The starting design is a 90-residue helical minibinder that lays its first helix across a response regulator receiver domain-containing protein from Pseudorhodoferax. All structures and binding effects described here are computed, not measured in a laboratory.

Target sequence: MHSHSAFAYKGGPSRSLASSEASLPNDSGLSPMPQRVFLVEDNPLIRQTMTEMLEDVAGACVVAWADSEQPAIAQMRREPWDVALVDLFLREGSGLGVARAFMQRAAHQRLYVVTNYATPDIRERCMRQRVDGVFDKSTELDRLLAALEHGDSA

Starting binder: QNREEVDRLLRLLRHMIKLNAQQLAANGGDEEAFREFYRDFRRMFYELKRDGIITEEELEEQMQWLTRELRKAFRKAQEEAEEEEEEEEQ

Predicted starting complex, target first:
């Protein structure tokens, strides 16, 4: 018996990878300081790989991480951060709770939900918490990286 | 000519492949899901070579790396499934 898993891989990032490397030179609005990223992710291997990608490719700095809702909220209130990347499904609590806790945040702070379950319903629920974007971890990583570059210039 | 840009592109691709393979394993992807994953990225590497972005040698290196990473992730997914079955039987 063969079944189609809801989590079966559905396409690659082939369309956007070449264009992400065609960036224009020298946008004078860019800050030379690395973005400070707070990462909320409960899988330690995924967390390590995301950290490496953010630092190696986006030039960001992961300044802290948490694997659950309440520790994430507590740390995010104490730590300086420019971008929060929040997974919805956590060991304890939910990323939606984290997003809700930060509906009001500083003008420079961006909160993105990054999840394997970015269905239309999930995206709508996230948008009601005033998140700055929702990205599928499997298919939209190039869009996330582009948002890190573009969102900072606002 | 754009060696630095190609190197950065290949690093990005390797991070993305690794992350996606880890997610597929953590979400219980079966053998067919990993094969589909392999075919998508193989196609992408062949297109990069066809378009002159990477060399034949670079294509071979990335394909060997891709195979090793996916085999590693699939084996880990199988080990986790076996551990869950043993715990449920107890």
């Amino acid at each position: 018996m063969h079944s189609h898993s809801a989590f079966a891989y559905k396409g690659g990032p082939s369309r956007s990878l070449a264009s992400s490397e065609a960036s224009l030179p020298n946008d004078s609005g860019l800050s030379p300081m690395p973005q400070r990223v707070f990462l909320v992710e409960d899988n330690p291997l995924i967390r390590q790989t995301m950290t490496e990608m953010l630092e190696d490719v986006a030039g960001a700095c992961v300044v802290a991480w948490a694997d659950s809702e309440q520790p994430a909220i507590a740390q995010m209130r104490r730590e300086p951060w420019d971008v929060a990347l929040v997974d919805l499904f956590l060991r304890e609590g939910s990323g939606l709770g984290v997003a809700r806790a930060f509906m009001q945040r500083a003008a420079h702070q961006r909160l993105y939900v990054v999840t394997n379950y970015a269905t239309p319903d999930i995206r709508e629920r996230c948008m009601r918490q005033r998140v700055d974007g929702v990205f599928d971890k499997s298919t939209e990583l190039d869009r996330l990286l582009a948002a890190l570059e573009h969102g900072d210039s606002a | 000519q754009n060696r630095e840009e190609v190197d950065r592109l290949l690093r990005l691709l390797r991070h993305m492949i690794k992350l996606n393979a880890q997610q597929l394993a953590a979400n219980g992807g079966d053998e067919e899901a990993f094969r589909e994953f392999y075919r998508d990225f193989r196609r992408m590497f062949y297109e990069l070579k066809r378009d002159g972005i990477i060399t034949e040698e670079e294509l071979e290196e990335q394909m060997q790396w891709l195979t090793r990473e996916l085999r590693k992730a699939f084996r880990k997914a199988q080990e986790e499934a076996e551990e869950e079955e043993e715990e449920e039987e107890q």

The binder's Leu12, Met16 and Leu19 meet nonpolar target residues, including Ile46, Met50, Val57, Leu141 and Leu145. Alongside them, its Arg11 and His15 engage the target's Asp56, and its Gln22 hydrogen-bonds to the target's Thr49. Each variant is compared with the baseline, the best design so far.

What does Phe37→Leu do in the binder's second helix, where the ring only grazes the target's Tyr9? It is predicted to improve binding and becomes the baseline. Leu37 has no lasting target contact, but the binder resettles: its Leu12 gains the target's Asp142 and its Gln22 gains Ile46, while its Leu9 leaves Leu17. The benefit is probably indirect.

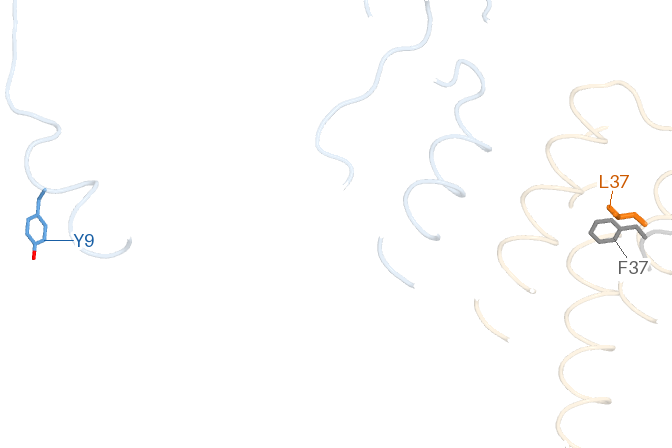
Phe37→Leu beside the target's Tyr9, with the old side chain gray, the new one orange and target residues blue. Only one of the repeated predictions is pictured each time, with dashes for its possible hydrogen bonds; the text counts only contacts that most of the models share.

How about Glu47→Asp, shortening a second-helix acid that has no regular contact with the target? Predicted affinity is about the same, so Glu47 stays. Aspartate keeps the charge and is equally uninvolved.

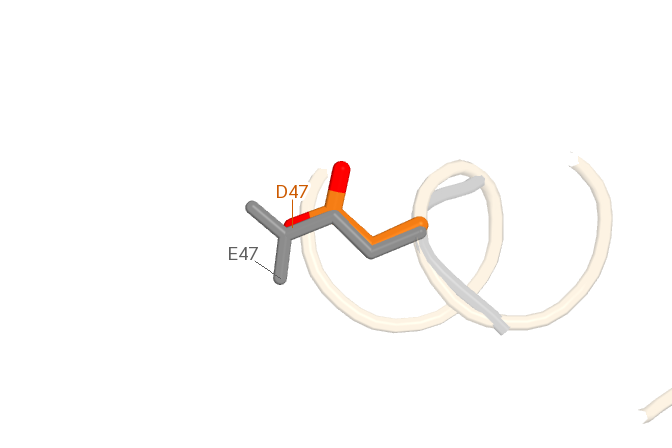
Glu47→Asp, with no target residue near enough to draw.

What follows from His15→Trp, where the first-helix histidine touches the target's Glu52 and Met53 and hydrogen-bonds to Asp56? The predicted effect is neutral, and histidine remains. Tryptophan keeps those partners and reaches Thr49, but the binder's Arg8 stops resting against Val57 and its Gln22 leaves Ile46. Gains and losses may cancel.

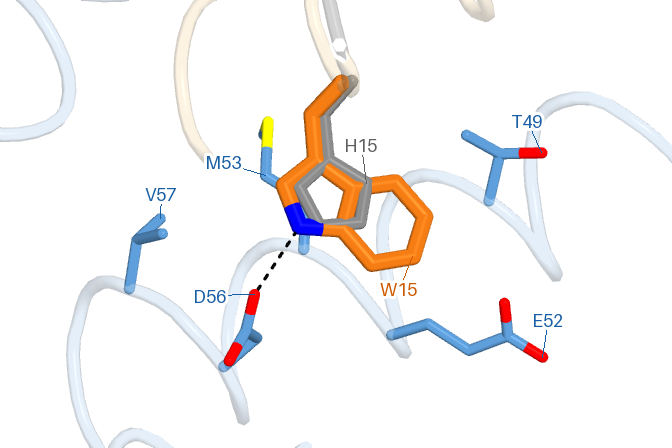
His15→Trp with the target's Thr49, Glu52, Met53, Asp56 and Val57.

What happens with Arg11→Tyr, at the binder's salt bridge to the target's Asp56? Predicted affinity is far lower, and the edit is dropped. The variant cannot be placed reliably, so its contacts are unknown. Losing the positive charge and introducing a rigid ring could both contribute.

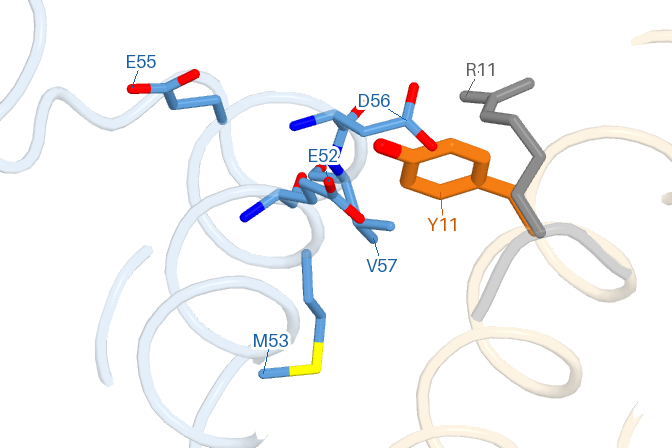
Arg11→Tyr near the target's Met53, Asp56 and Val57.

And Leu12→Thr, where the binder's leucine lies against the target's Met53, Asp142 and Leu145? This is predicted to impair binding severely, so leucine stays. Threonine only brushes Val57 and Leu145. Shorter and more polar, it probably cannot fill this largely hydrophobic patch.

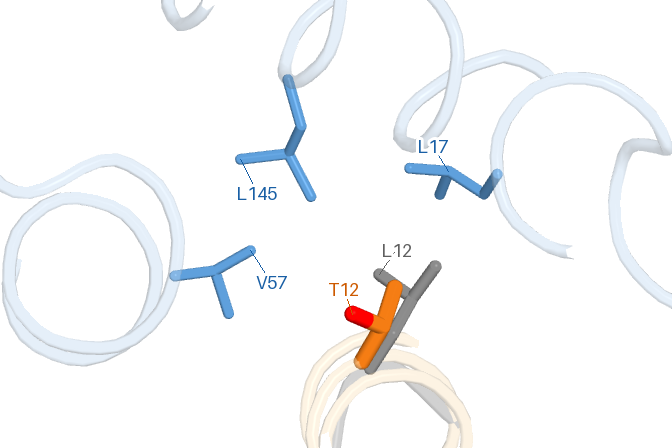
Leu12→Thr with the target's Leu17, Val57 and Leu145.

What of Leu12→Ile/Gln23→Val, changing that same leucine and a first-helix glutamine that touches the target's Ile46, Asn116 and Lys137? The predicted effect is strongly negative, and neither edit is kept. Ile12 reaches only Val57, and Val23 loses Ile46. The binder's Asn27 gains a hydrogen bond to Asn116, while its Arg8 loses side-chain contact with Val57. Like threonine, isoleucine branches next to the backbone and may lack leucine's reach, but either edit could be responsible.

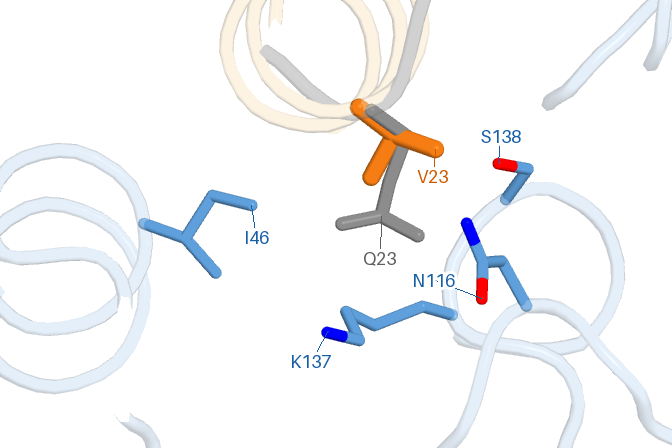
Gln23→Val with the target's Ile46, Asn116, Lys137 and Ser138.

How does Arg11→Met fare, putting a flexible, uncharged chain where arginine pairs with the target's Asp56? Predicted affinity is lower, and arginine is retained. Methionine lies against Asp56 and Val57 but cannot form a salt bridge. Together with the tyrosine result, this suggests that the charge matters.

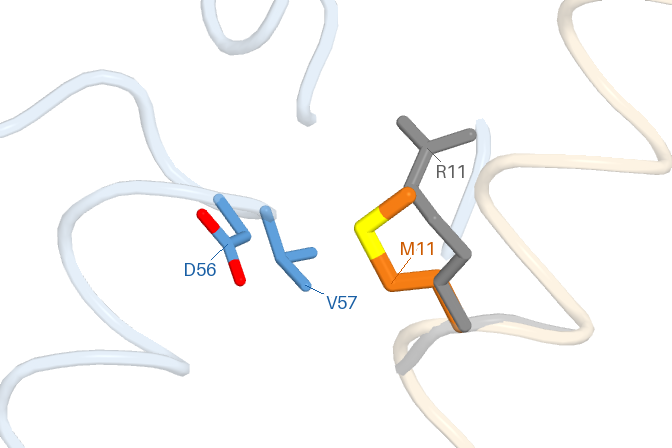
Arg11→Met with the target's Asp56 and Val57.

What does Leu19→Ile do in the first helix, where leucine now meets the target's Ile46, Thr49, Met50 and Met53? Binding is predicted to improve, and Ile19 joins the baseline. It keeps Thr49 and Met50 while trading Ile46 and Met53 for Lys137 and Leu141. Since size and hydrophobicity are unchanged, its shape probably fits this hollow better.

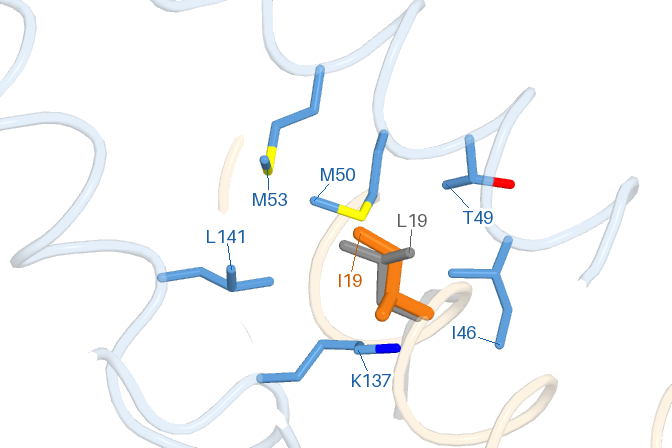
Leu19→Ile among the target's Ile46, Thr49, Met50, Met53, Lys137 and Leu141.

What comes of Asp30→Pro, in a binder loop position with no persistent target contact? Predicted binding is essentially unchanged, and the edit is set aside. Proline meets the target's Phe7, and the binder's Leu24, Glu36 and Leu37 meet Tyr9. These contacts near the target's N-terminus apparently add little.

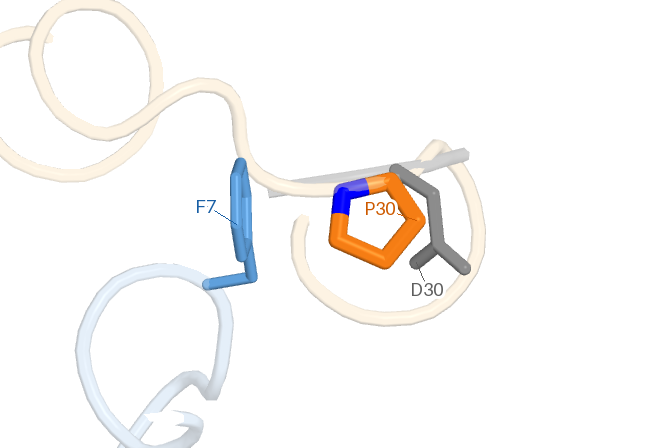
Asp30→Pro beside the target's Phe7.

What about Gln1→Met/His15→Tyr, pairing a binder terminus that lacks steady contacts with the histidine that touches the target's Glu52 and Met53 and bonds to Asp56? The predicted effect is positive, and both edits enter the baseline. Tyr15 preserves those interactions and adds ring contact with Asp56 and Val57, while Met1 remains unengaged. Tyrosine's combination of an aromatic face and a hydroxyl is the likelier explanation, though neither edit is tested alone.

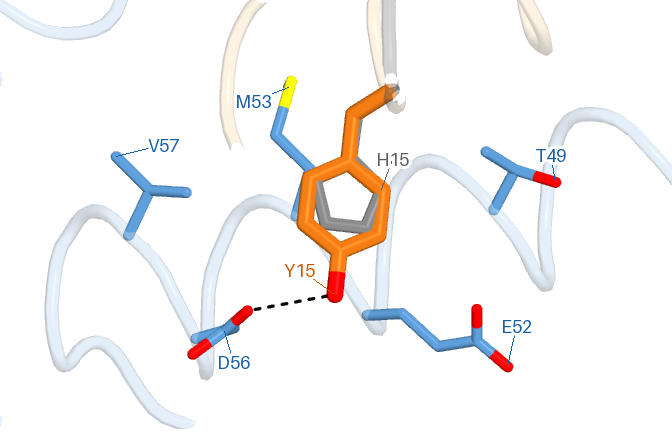
His15→Tyr with the target's Thr49, Glu52, Met53, Asp56 and Val57.

Does Glu4→Ala matter, early in the first helix, where glutamate has no stable target partner? Predicted affinity holds level, and Glu4 stays. Alanine finds no partner either, so this charge seems incidental.

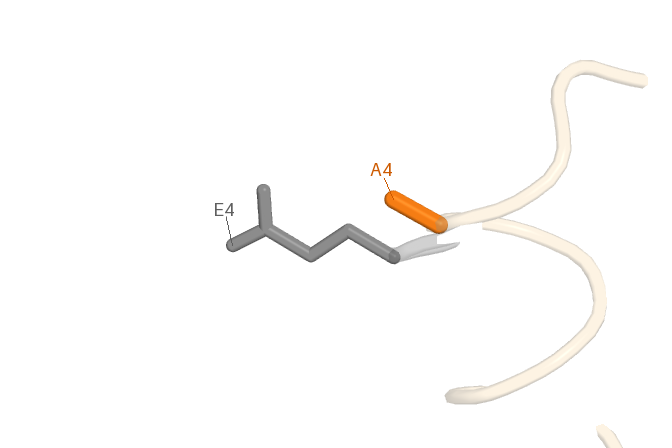
Glu4→Ala, with no target residue within drawing range.

And Asp40→Gly, at a second-helix position that by now has no sustained contact with the target? No appreciable change in binding is predicted, so the baseline stands. Glycine makes no lasting contact, and its tendency to loosen helices has no evident cost here.

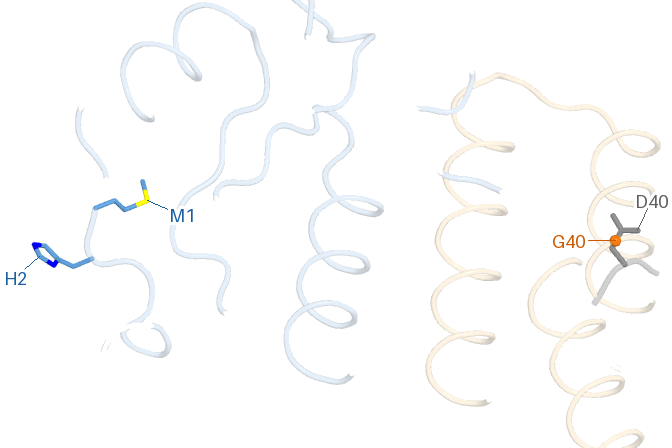
Asp40→Gly near the target's Met1 and His2.

What results from Gln22→Arg/Ile53→Leu, where the binder's glutamine touches the target's Leu45 and Ile46 and hydrogen-bonds to Thr49, and its loop isoleucine has no target partner? The pair is predicted to impair binding and is discarded. Arg22 keeps Leu45 and the hydrogen bond but loses Ile46, while Leu53 stays uninvolved. A long, charged chain may suit this nonpolar edge less well, although the loop edit could also contribute.

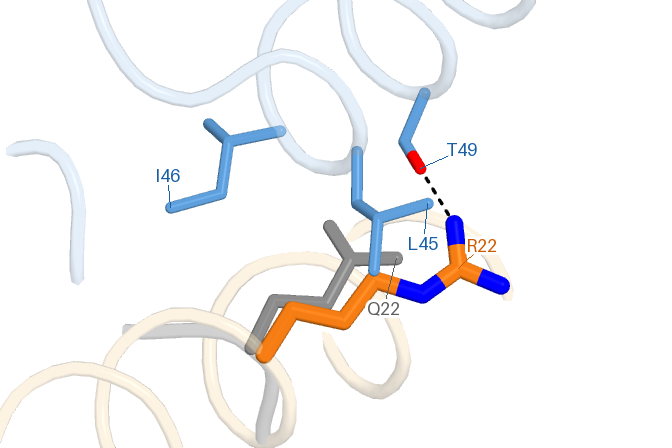
Gln22→Arg with the target's Leu45, Ile46 and Thr49.

How does the binder respond to Arg8→Gln/Tyr15→Trp, where arginine leans on the target's Val57 and hydrogen-bonds to its backbone, and tyrosine spans Glu52, Met53, Asp56 and Val57? Predicted affinity is much lower, and both edits are dropped. Gln8 merely skims Val57, and Trp15 exchanges Val57 for Thr49 while still bonding to Asp56. The binder's Leu12 also loses Met53, though its Gln22 adds contact with Thr49. Tryptophan earlier matched histidine, which casts suspicion on losing Arg8, but giving up tyrosine may cost something too.

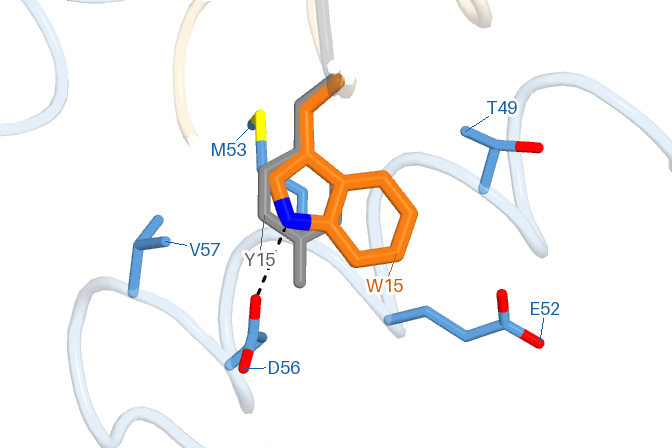
Tyr15→Trp with the target's Thr49, Glu52, Met53, Asp56 and Val57.

What does Asn27→Glu bring at the end of the first helix, where asparagine just grazes the target's Asn116? The predicted effect is negligible, and Asn27 remains. Glutamate hydrogen-bonds to Asn116 and Tyr117, but such bonds at the rim may do little more than replace bonds to water.

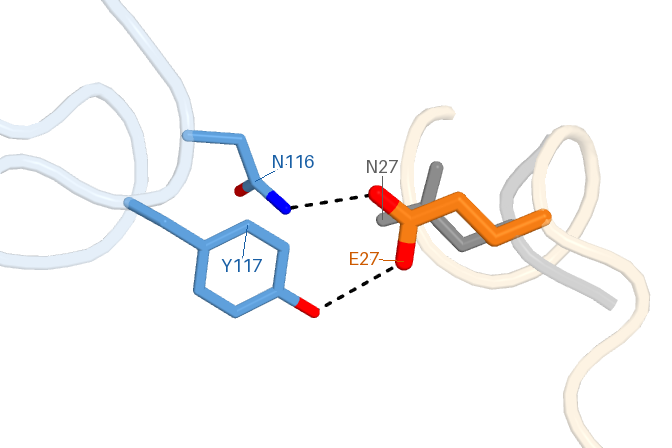
Asn27→Glu with the target's Asn116 and Tyr117.

What happens with Ile19→Trp, where the binder's isoleucine now sits among the target's Thr49, Met50 and Lys137? It is predicted to impair binding drastically, and isoleucine stays. No dependable arrangement of the complex emerges. The double ring is probably too bulky for a hollow that accommodates leucine or isoleucine.

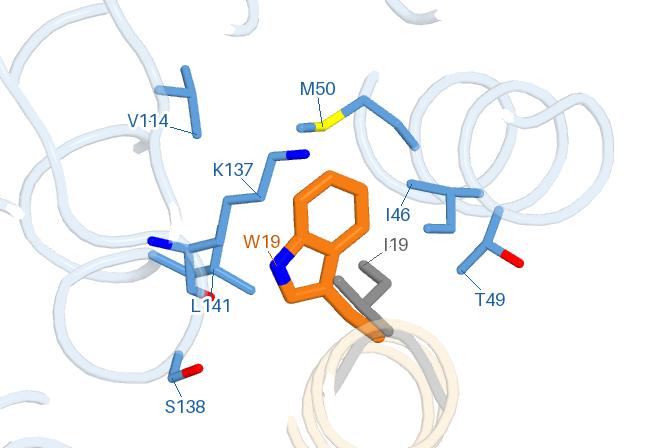
Ile19→Trp among the target's Ile46, Thr49, Met50, Lys137 and Leu141.

The best design overall carries Gln1→Met/His15→Tyr/Leu19→Ile/Phe37→Leu. Its predicted binding is far better than that of the starting design, and its interface is modelled with confidence.

Final binder: MNREEVDRLLRLLRYMIKINAQQLAANGGDEEAFRELYRDFRRMFYELKRDGIITEEELEEQMQWLTRELRKAFRKAQEEAEEEEEEEEQ

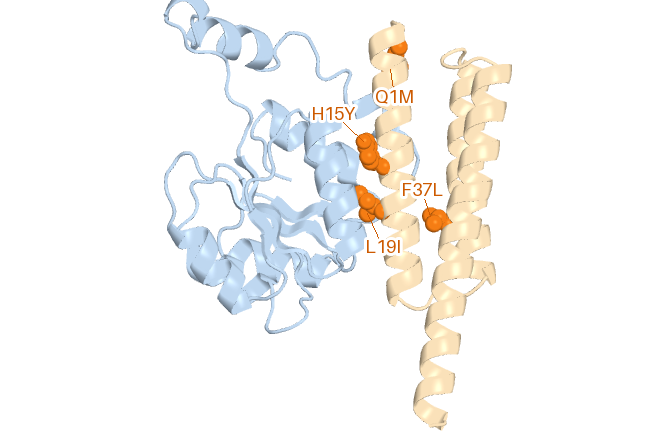
The whole final complex, with the target pale blue, the binder pale orange and side chains that differ from the start as orange spheres.

For this target, the predictions favor a single main helix with closely fitted aliphatic side chains: leucine at binder position 12 against the target's Met53, Asp142 and Leu145, and isoleucine at 19 against Thr49, Met50 and Lys137. Between them, the binder's Met16, never varied, covers Leu141. Around the target's Asp56 and Val57, they favor arginine at binder position 11 for the salt bridge, probably arginine at 8 for the backbone hydrogen bond, and probably tyrosine at 15. Farther along, the best design retains glutamines at 22 and 23, which hydrogen-bond to the target's Thr49 and Lys137 and cover Ile46. Away from this face, leucine is preferred to phenylalanine at binder position 37.

The predictions argue against an uncharged residue at binder position 11, a short polar one at 12 and a bulky ring at 19. Extra contacts at the rim or near the target's N-terminus bring no predicted gain.